# Mutating an antibody Fv against a Mor domain protein

The target is a bacterial Mor transcription activator domain-containing protein.

Target sequence: MDLSHSWGKGYDPVHELMRAIILRAVEDYNSKGELKEEAIEYMNSEEEEYIFSFRAICRRFGFDPDKTRYAIMNAQHRISTRRRAA

Starting Fv, numbered sequentially along each chain: VH: EVQLVQSGAEVKKPGSSVKVSCKASGGSLSSYAYSWVRQAPGQGLEWMGGIIPFIGRANYAQKFQGRVTITADESTSTAYMELSSLRSEDTAVYYCARIGRGLDEGLESWGQGTLVTVSS VL: NFMLTQPHSVSESPGKTVTISCTRSSGSSGGLLFYWYQQRPGSAPTTVIYRDNKRASGVPDRFSGSIDSSSNSASLTISGLKTEDEADYYCQSLDISLLLRVFGGGTKLTVL

Backbone model:
């Protein structure tokens, strides 16, 4: 399914949303309480068919989901996945 | 568990605007997506639009395009819905609702609703 | 641009099974995800089914969702009906590419 058409010309909003979801999970994992717990559940999910699942997004960008989760959970400092505004 | 607390009931005149607030307790507003849904007396649910604060994007149902504005204030963990050019048929209970991470769980946490009455 | 049509009301006896339909008025069913909500009088809605056939947390397994692409419809099935199931039920579609949602008109379930 080609989702890029629905978000306008000149960029791929679905890929930008995928990146934003991962970035938010990283930020929440590095926080406390409910947000951290929910980020852990999201990253540990075995769901792979849903387009915005952690595993599907990792595969879409060419990353191994298990290695990516390990790197996020074991970083000595926050991993930045944010893109700078142009 | 997050609670969504909405502003109180309002009585408005036709042609005016209303701005309803929805404060998310217990969590960051920017971690989730939110929808606004209304229900006129004795009628069904109607989706008005939503916002994804972590990408700064709002989407609106075509029926409300041009009359509704949905925004978020991250510093106060509060979402807003403003509906302009009010008519009597806009009398309804207005709900905010949270969508879970990954946008896959539907409208899970609902505010208590805000009654907006439009009368002359 | 399209509507989701539900029966206005359905009724059935405790212990029986009911199916509530949700039919798209036009266009293809491709690219949509379907959700079901329960609303009791005086309360905000709660999610029952998400992404076509997944039960929300805490929802009994007697609730199930299904899709029939050939008829452009989604269905909510409730088996072993209980009196506490008496409520209004709404289907909702999500167009994931547009991030737009549409509600059906709602169905009043009466458990006699």
């Amino acid at each position: 399914m080609d989702l890029s058409h629905s978000w306008g010309k000149g960029y791929d909003p679905v890929h930008e949303l995928m990146r934003a979801i991962i970035l938010r999970a990283v930020e929440d994992y590095n926080s406390k309480g409910e947000l951290k717990e929910e980020a852990i559940e999201y990253m540990n999910s075995e769901e792979e068919e849903y387009i915005f699942s952690f595993r599907a997004i990792c595969r879409r960008f060419g990353f191994d989901p298990d290695k990516t989760r390990y790197a996020i959970m074991n970083a000595q400092h926050r991993i930045s996945t944010r893109r700078r505004a142009a | 568990e997050v609670q969504l607390v909405q502003s109180g009931a309002e009585v408005k005149k036709p042609g005016s605007s209303v701005k309803v607030s929805c404060k998310a307790s217990g969590g960051s507003l920017s971690s989730y997506a939110y929808s606004w849904v209304r229900q006129a007396p004795g009628q069904g649910l109607e989706w008005m639009g939503g916002i994804i604060p972590f990408i700064g994007r709002a989407n609106y149902a075509q029926k409300f395009q041009g009359r509704v504005t949905i925004t978020a204030d991250e510093s106060t963990s509060t979402a807003y819905m403003e509906l302009s050019s009010l008519r009597s048929e806009d009398t309804a209970v207005y709900y905010c609702a949270r969508i879970g991470r990954g946008l896959d769980e539907g409208l899970e946490s609902w505010g208590q609703g805000t009654l907006v009455t439009v009368s002359s | 641009n399209f509507m989701l049509t539900q029966p206005h009301s359905v009724s059935e006896s405790p212990g029986k099974t009911v199916t509530i339909s949700c039919t798209r008025s036009s266009g293809s069913s491709g690219g949509l995800l379907f959700y079901w909500y329960q609303q009791r009088p005086g309360s905000a809605p709660t999610t029952v089914i998400y992404r076509d056939n997944k039960r929300a947390s805490g929802v009994p397994d007697r609730f199930s969702g299904s899709i029939d692409s050939s008829s452009n419809s989604a269905s909510l099935t409730i088996s072993g009906l209980k009196t506490e199931d008496e409520a209004d039920y709404y289907c909702q579609s999500l167009d994931i590419s547009l991030l737009l949602r549409v509600f059906g008109g709602g169905t009043k379930l009466t458990v006699l």

All structures and binding effects described here are computed estimates, and none has been tested by experiment.

## 1. Heavy-chain Ser31Gly + Tyr32Leu

In CDR-H1, Ser31 rests against target Arg24 and hydrogen-bonds to Asp28. Tyr32 lies against target Leu35 and Glu38, hydrogen-bonding to the latter.

The mutant scores below the baseline, which is the starting design, and yields no reliable bound pose. Both mutations remove a hydroxyl that pairs with a carboxylate, a plausible cause of the decline.

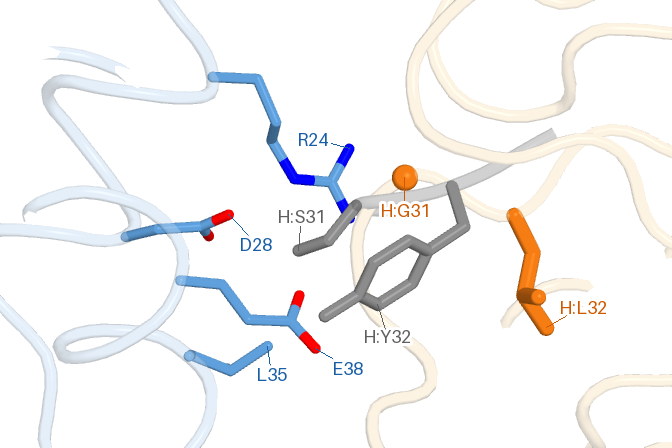
Heavy-chain Ser31Gly + Tyr32Leu beside target Arg24, Asp28, Leu35 and Glu38, with old side chains gray, new ones orange and target residues blue. Each close-up shows one of several predicted models, with close polar atoms joined by dashes; the text goes by what most predictions agree on, which may be fewer bonds.

## 2. Heavy-chain Arg57Glu + light-chain Gly31Ile

Arg57 in CDR-H2 leans on target Trp7, while Gly31 in CDR-L1 has no consistent partner.

Predicted affinity decreases, and the pair is dropped. The complex is too uncertain to show new contacts. Glutamate may be a poorer partner than arginine for an aromatic ring, but the isoleucine could also be responsible.

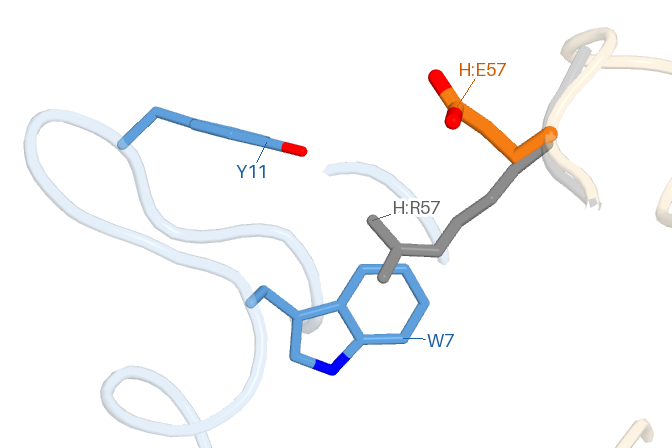
Heavy-chain Arg57Glu, overlaid on the baseline pose, near target Trp7 and Tyr11.

## 3. Heavy-chain Arg98Asn

Arg98, at the base of CDR-H3, only grazes target Glu38.

This mutation is expected to hurt, so arginine stays. No dependable pose emerges, and so faint a contact explains little. The arginine may support the loop's shape or attract the acidic target residue from a distance.

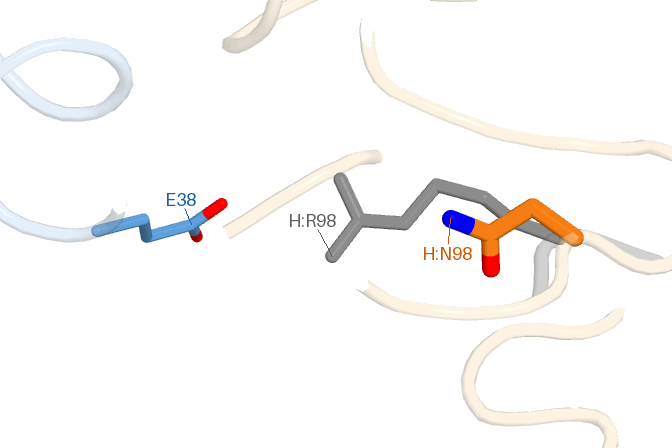
Heavy-chain Arg98Asn, overlaid on the baseline pose, with target Glu38.

## 4. Light-chain Gly31Val + Ile96Leu

Gly31 makes no lasting contact, whereas Ile96 in CDR-L3 sits against target Ile51 and Phe52.

The mutant underperforms the baseline in silico and is set aside, its placement on the target unresolved. Leucine branches farther from the backbone than isoleucine and may fit this hydrophobic patch less well, although the valine's effect cannot be separated out.

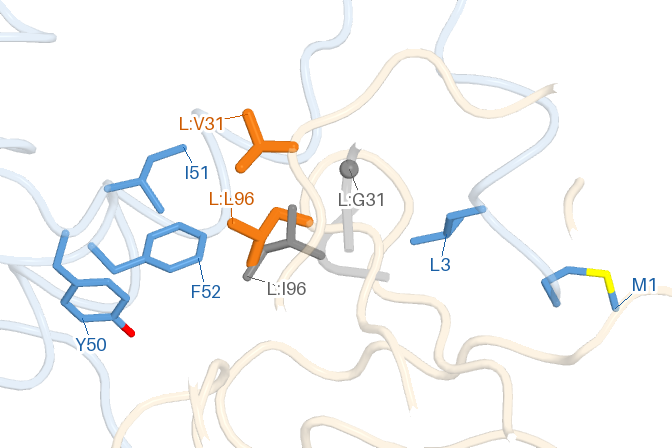
Light-chain Gly31Val + Ile96Leu with target residues including Tyr50, Ile51 and Phe52.

## 5. Heavy-chain Ser28Val + Ser30Glu + Ser31Trp

Among these CDR-H1 serines, Ser28 brushes target Leu35, Ser30 makes a backbone hydrogen bond with target Arg24, and Ser31 engages target Arg24 and Asp28.

The combination is expected to reduce affinity and is not kept. With no trustworthy pose, the cause is conjecture: tryptophan may crowd the space serine occupied, and glutamate may be repelled by the target's nearby acidic residues.

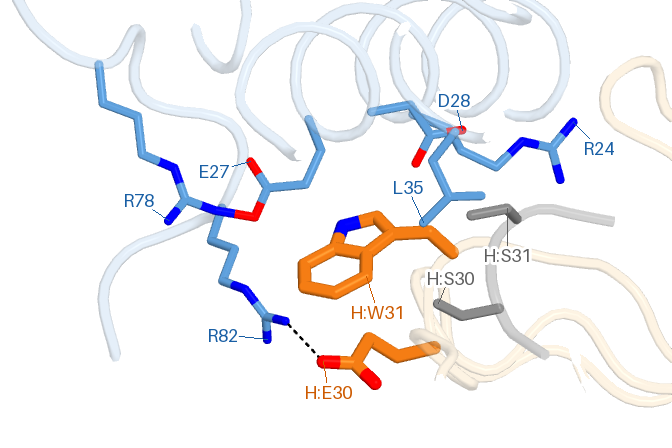
Heavy-chain Ser30Glu + Ser31Trp with target residues including Arg24, Glu27, Asp28 and Leu35.

## 6. Heavy-chain Leu103Phe + light-chain Ser97Phe

Leu103 in CDR-H3 nestles against target Leu17 and Phe52 and makes a backbone hydrogen bond with Tyr50. Ser97 in CDR-L3 makes one with target Trp7.

This mutant scores below the baseline, which remains the starting design. Its binding geometry is unclear, but either new ring could be too bulky for its site.

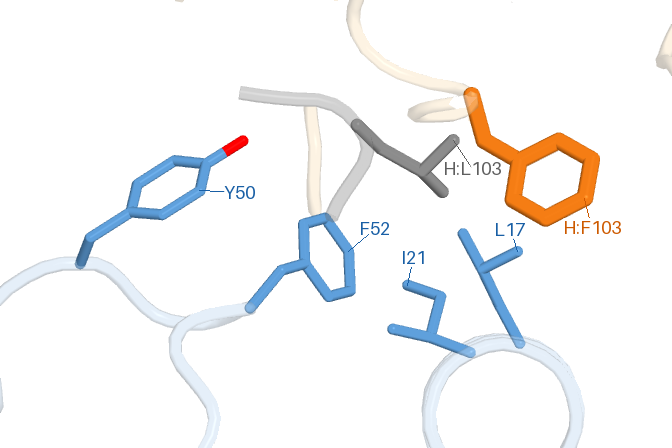
Heavy-chain Leu103Phe among target Leu17, Ile21, Tyr50 and Phe52.

## 7. Light-chain Gly31Tyr + Leu33Tyr

Both positions lie in CDR-L1, where Gly31 has no regular partner and Leu33 touches target Tyr50.

Predicted affinity increases, and the mutant becomes the baseline. Tyr31 reaches target Ile51, while Tyr33 covers both Tyr50 and Ile51. The broad rings probably bury more of this hydrophobic loop, though neither can be credited alone. The gain comes despite lost packing between heavy-chain Ser31, Tyr32 and Phe54 and target Arg24, Glu38 and Leu17, respectively.

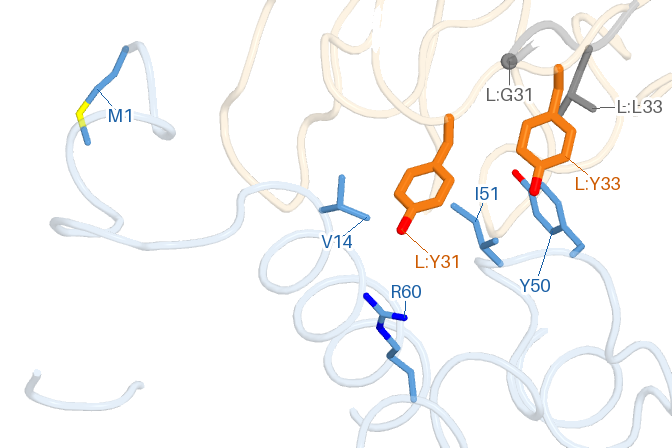
Light-chain Gly31Tyr + Leu33Tyr with target residues including Val14, Tyr50 and Ile51.

## 8. Heavy-chain Ser31Lys + Tyr32Ala

In the new baseline, Ser31 still hydrogen-bonds to target Asp28, and Tyr32 to target Glu38.

The mutant scores far below the baseline and is discarded. It cannot be placed with confidence. Lysine might in principle pair with a carboxylate, but any such benefit seems outweighed by its length, the loss of the tyrosine ring, or both.

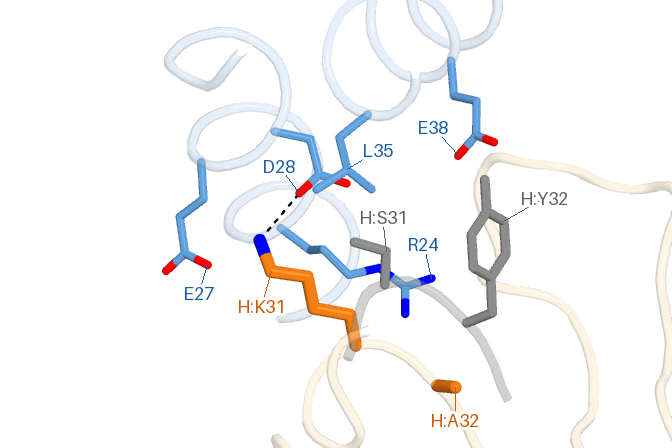
Heavy-chain Ser31Lys + Tyr32Ala near target Arg24, Glu27, Asp28, Leu35 and Glu38.

## 9. Heavy-chain Leu103Pro + light-chain Tyr33Leu

Leu103 contacts target Leu17 and Phe52 and retains its backbone bond with Tyr50. Tyr33, here returned to leucine, lies against target Tyr50 and Ile51.

Predicted affinity decreases sharply, so the baseline stands. No convincing pose is found. Proline restricts the backbone and lacks an amide hydrogen, which could disrupt the bond to target Tyr50, while the reversion may undo part of the CDR-L1 gain.

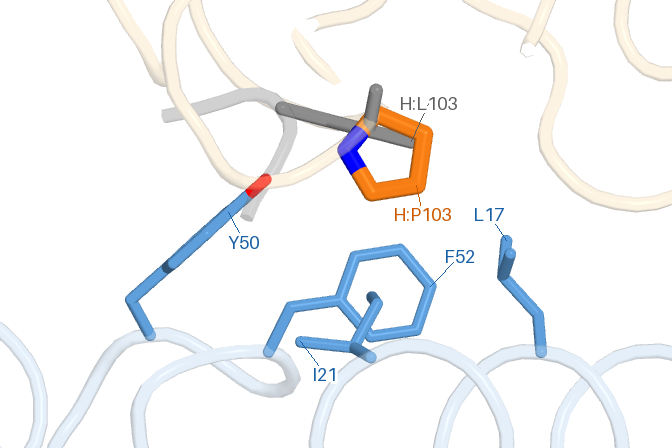
Heavy-chain Leu103Pro, overlaid on the baseline pose, with target Leu17, Ile21, Tyr50 and Phe52.

## 10. Heavy-chain Gly102Ile + light-chain Leu94Phe

Gly102 in CDR-H3 offers only a backbone hydrogen bond with target Tyr50. Leu94 in CDR-L3 has no persistent target contact.

The mutant outperforms the baseline in silico, and both mutations are carried forward. Ile102 keeps the bond and adds packing against target Tyr42 and Tyr50, while Phe94 remains unengaged. Heavy-chain Tyr32 regains its packing with target Glu38, but heavy-chain Arg101 leaves target Tyr42 and light-chain Ile96 leaves target Ile51. Filling space beside the target's tyrosines is the likeliest benefit, though Phe94 could help indirectly.

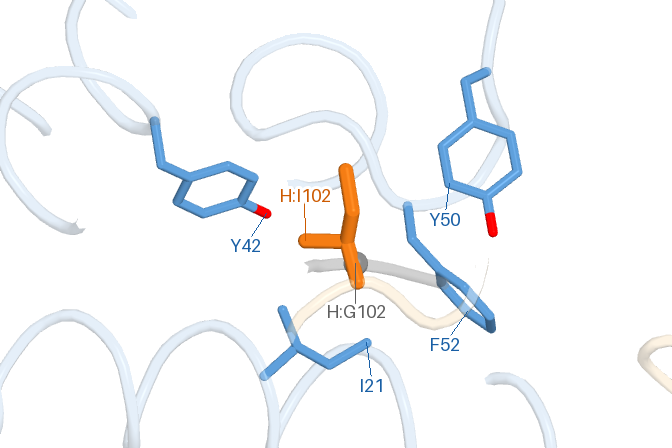
Heavy-chain Gly102Ile among target Ile21, Tyr42, Tyr50 and Phe52.

## 11. Heavy-chain Ser30Tyr

Ser30 in CDR-H1 now makes only glancing contact with target Arg24.

Predicted affinity is essentially unchanged, and serine is retained. The tyrosine also just skims Arg24, suggesting that its ring finds little to bury.

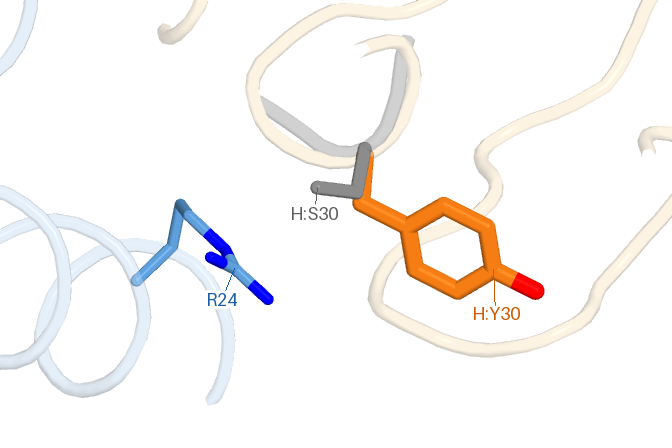
Heavy-chain Ser30Tyr beside target Arg24.

## 12. Heavy-chain Ser30Trp

The same serine, at the fringe of target Arg24, becomes tryptophan.

The mutant scores about level with the baseline and is not adopted. Contact with Arg24 stays marginal. Aromatic rings can stack on arginine, but this position seems poorly placed for that.

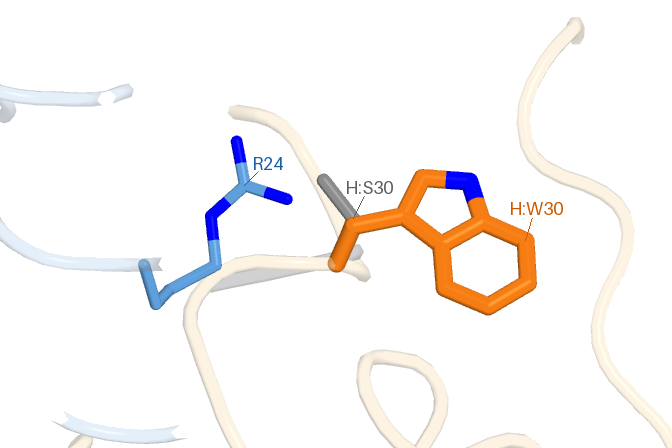
Heavy-chain Ser30Trp beside target Arg24.

## 13. Heavy-chain Ile55Leu

Ile55 in CDR-H2 rests on Leu17, in a target helix.

The mutation is expected to enhance affinity and joins the baseline. Leu55 keeps that contact and also reaches target Glu16. Because the two side chains are isomers and nothing else is mutated, the benefit probably comes from shape, with leucine's branching better matching the helix surface.

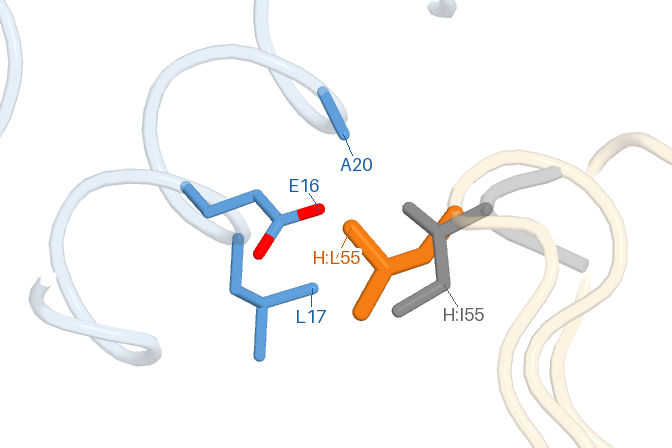
Heavy-chain Ile55Leu with target Glu16, Leu17 and Ala20.

## 14. Heavy-chain Leu103Gly + light-chain Ile96Val + Leu98Ser

Heavy-chain Leu103 touches target Leu17 and holds its backbone bond with Tyr50. In CDR-L3, Ile96 contacts target Phe52, and Leu98 has no stable partner.

The mutant scores above the baseline and replaces it. The antibody shifts on the target, with Gly103 preserving the backbone bond, Val96 meeting both target Ile51 and Phe52, and Ser98 staying unengaged.

In the heavy chain, Tyr32 gives up target Leu35 and its bond to Glu38, and instead packs against and hydrogen-bonds to Arg24. Ser31 loses its bond to target Asp28, while Phe54 gains target Leu23.

Glycine may let CDR-H3 settle in a way that bulky phenylalanine or rigid proline would not. Every mutation at position 103 comes with others, however, so this remains an inference.

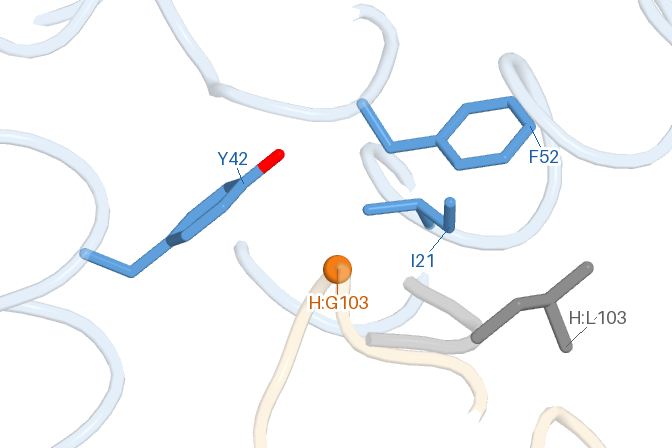
Heavy-chain Leu103Gly, with the previous binder overlaid on the new pose, near target Ile21, Tyr42 and Phe52.

## 15. Heavy-chain Pro53Leu + Glu105Leu + light-chain Leu32Ile

Glu105 in CDR-H3 lies against target Leu17. Neither Pro53 in CDR-H2 nor Leu32 in CDR-L1 consistently touches the target.

Together these mutations are expected to hurt, and the baseline is kept. Leu105 contacts target Leu17 and Phe52, while the other two positions remain unengaged. New packing also joins heavy-chain Ser28 to target Leu35, heavy-chain Phe54 to target Arg24, and light-chain Tyr31 to target Ile51.

However, target Arg24 loses its hydrogen bonds with heavy-chain Tyr32 and Gly100 and its packing with Ser31. The added nonpolar contact may not repay those losses, or removing the proline may unsettle CDR-H2.

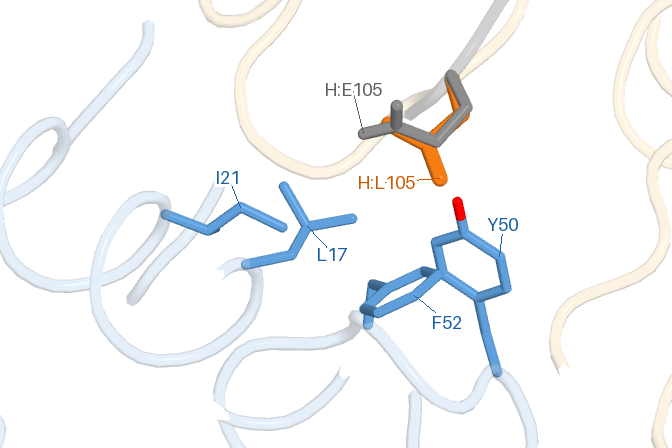
Heavy-chain Glu105Leu among target Leu17, Ile21, Tyr50 and Phe52.

## The resulting design

Mutant 14 is the best overall, with predicted affinity far above the start and an interface modeled with moderate confidence. It carries heavy-chain Ile55Leu + Gly102Ile + Leu103Gly and light-chain Gly31Tyr + Leu33Tyr + Leu94Phe + Ile96Val + Leu98Ser.

Final sequence: VH: EVQLVQSGAEVKKPGSSVKVSCKASGGSLSSYAYSWVRQAPGQGLEWMGGIIPFLGRANYAQKFQGRVTITADESTSTAYMELSSLRSEDTAVYYCARIGRIGDEGLESWGQGTLVTVSS VL: NFMLTQPHSVSESPGKTVTISCTRSSGSSGYLYFYWYQQRPGSAPTTVIYRDNKRASGVPDRFSGSIDSSSNSASLTISGLKTEDEADYYCQSFDVSSLLRVFGGGTKLTVL

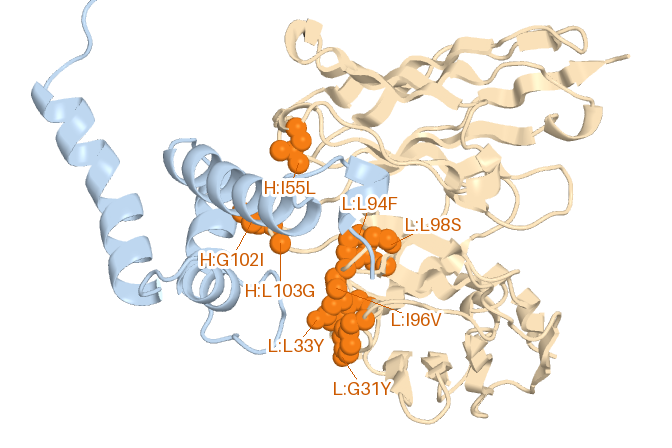
The final complex, with the target pale blue, the binder pale orange and side chains that differ from the start as orange spheres.

## What this target wants from a binder

In CDR-H3, the predictions favor a branched hydrophobic residue followed by a small, flexible one. In the final pose, heavy-chain Ile102 sits among target Arg24, Ala25, Glu38, Ala39 and Tyr42. Heavy-chain Gly100, Ile102 and Gly103 make backbone hydrogen bonds with target Arg24, Glu38 and Tyr50, respectively.

Against the target's Tyr50–Phe52 loop, they favor aromatic and compact nonpolar side chains: light-chain Tyr33, Phe94 and Val96. Light-chain Arg51 adds a salt bridge to target Glu47.

Along the target helix from Pro13 to Leu23, the favored packing is mostly hydrophobic, supplied by heavy-chain Phe54 and Leu55 and light-chain Leu99. Target Arg24 appears best served by the hydroxyl-bearing heavy-chain Ser31 and Tyr32.

The predictions argue against replacing heavy-chain Arg98 with asparagine, and show no gain from aromatics at heavy-chain position 30. More tentatively, because the mutations come in groups, they disfavor replacing heavy-chain Ser31 and Tyr32, placing glutamate at heavy-chain 57 or phenylalanine or proline at 103, and trading the hydrogen bonds around target Arg24 for extra hydrophobic contact.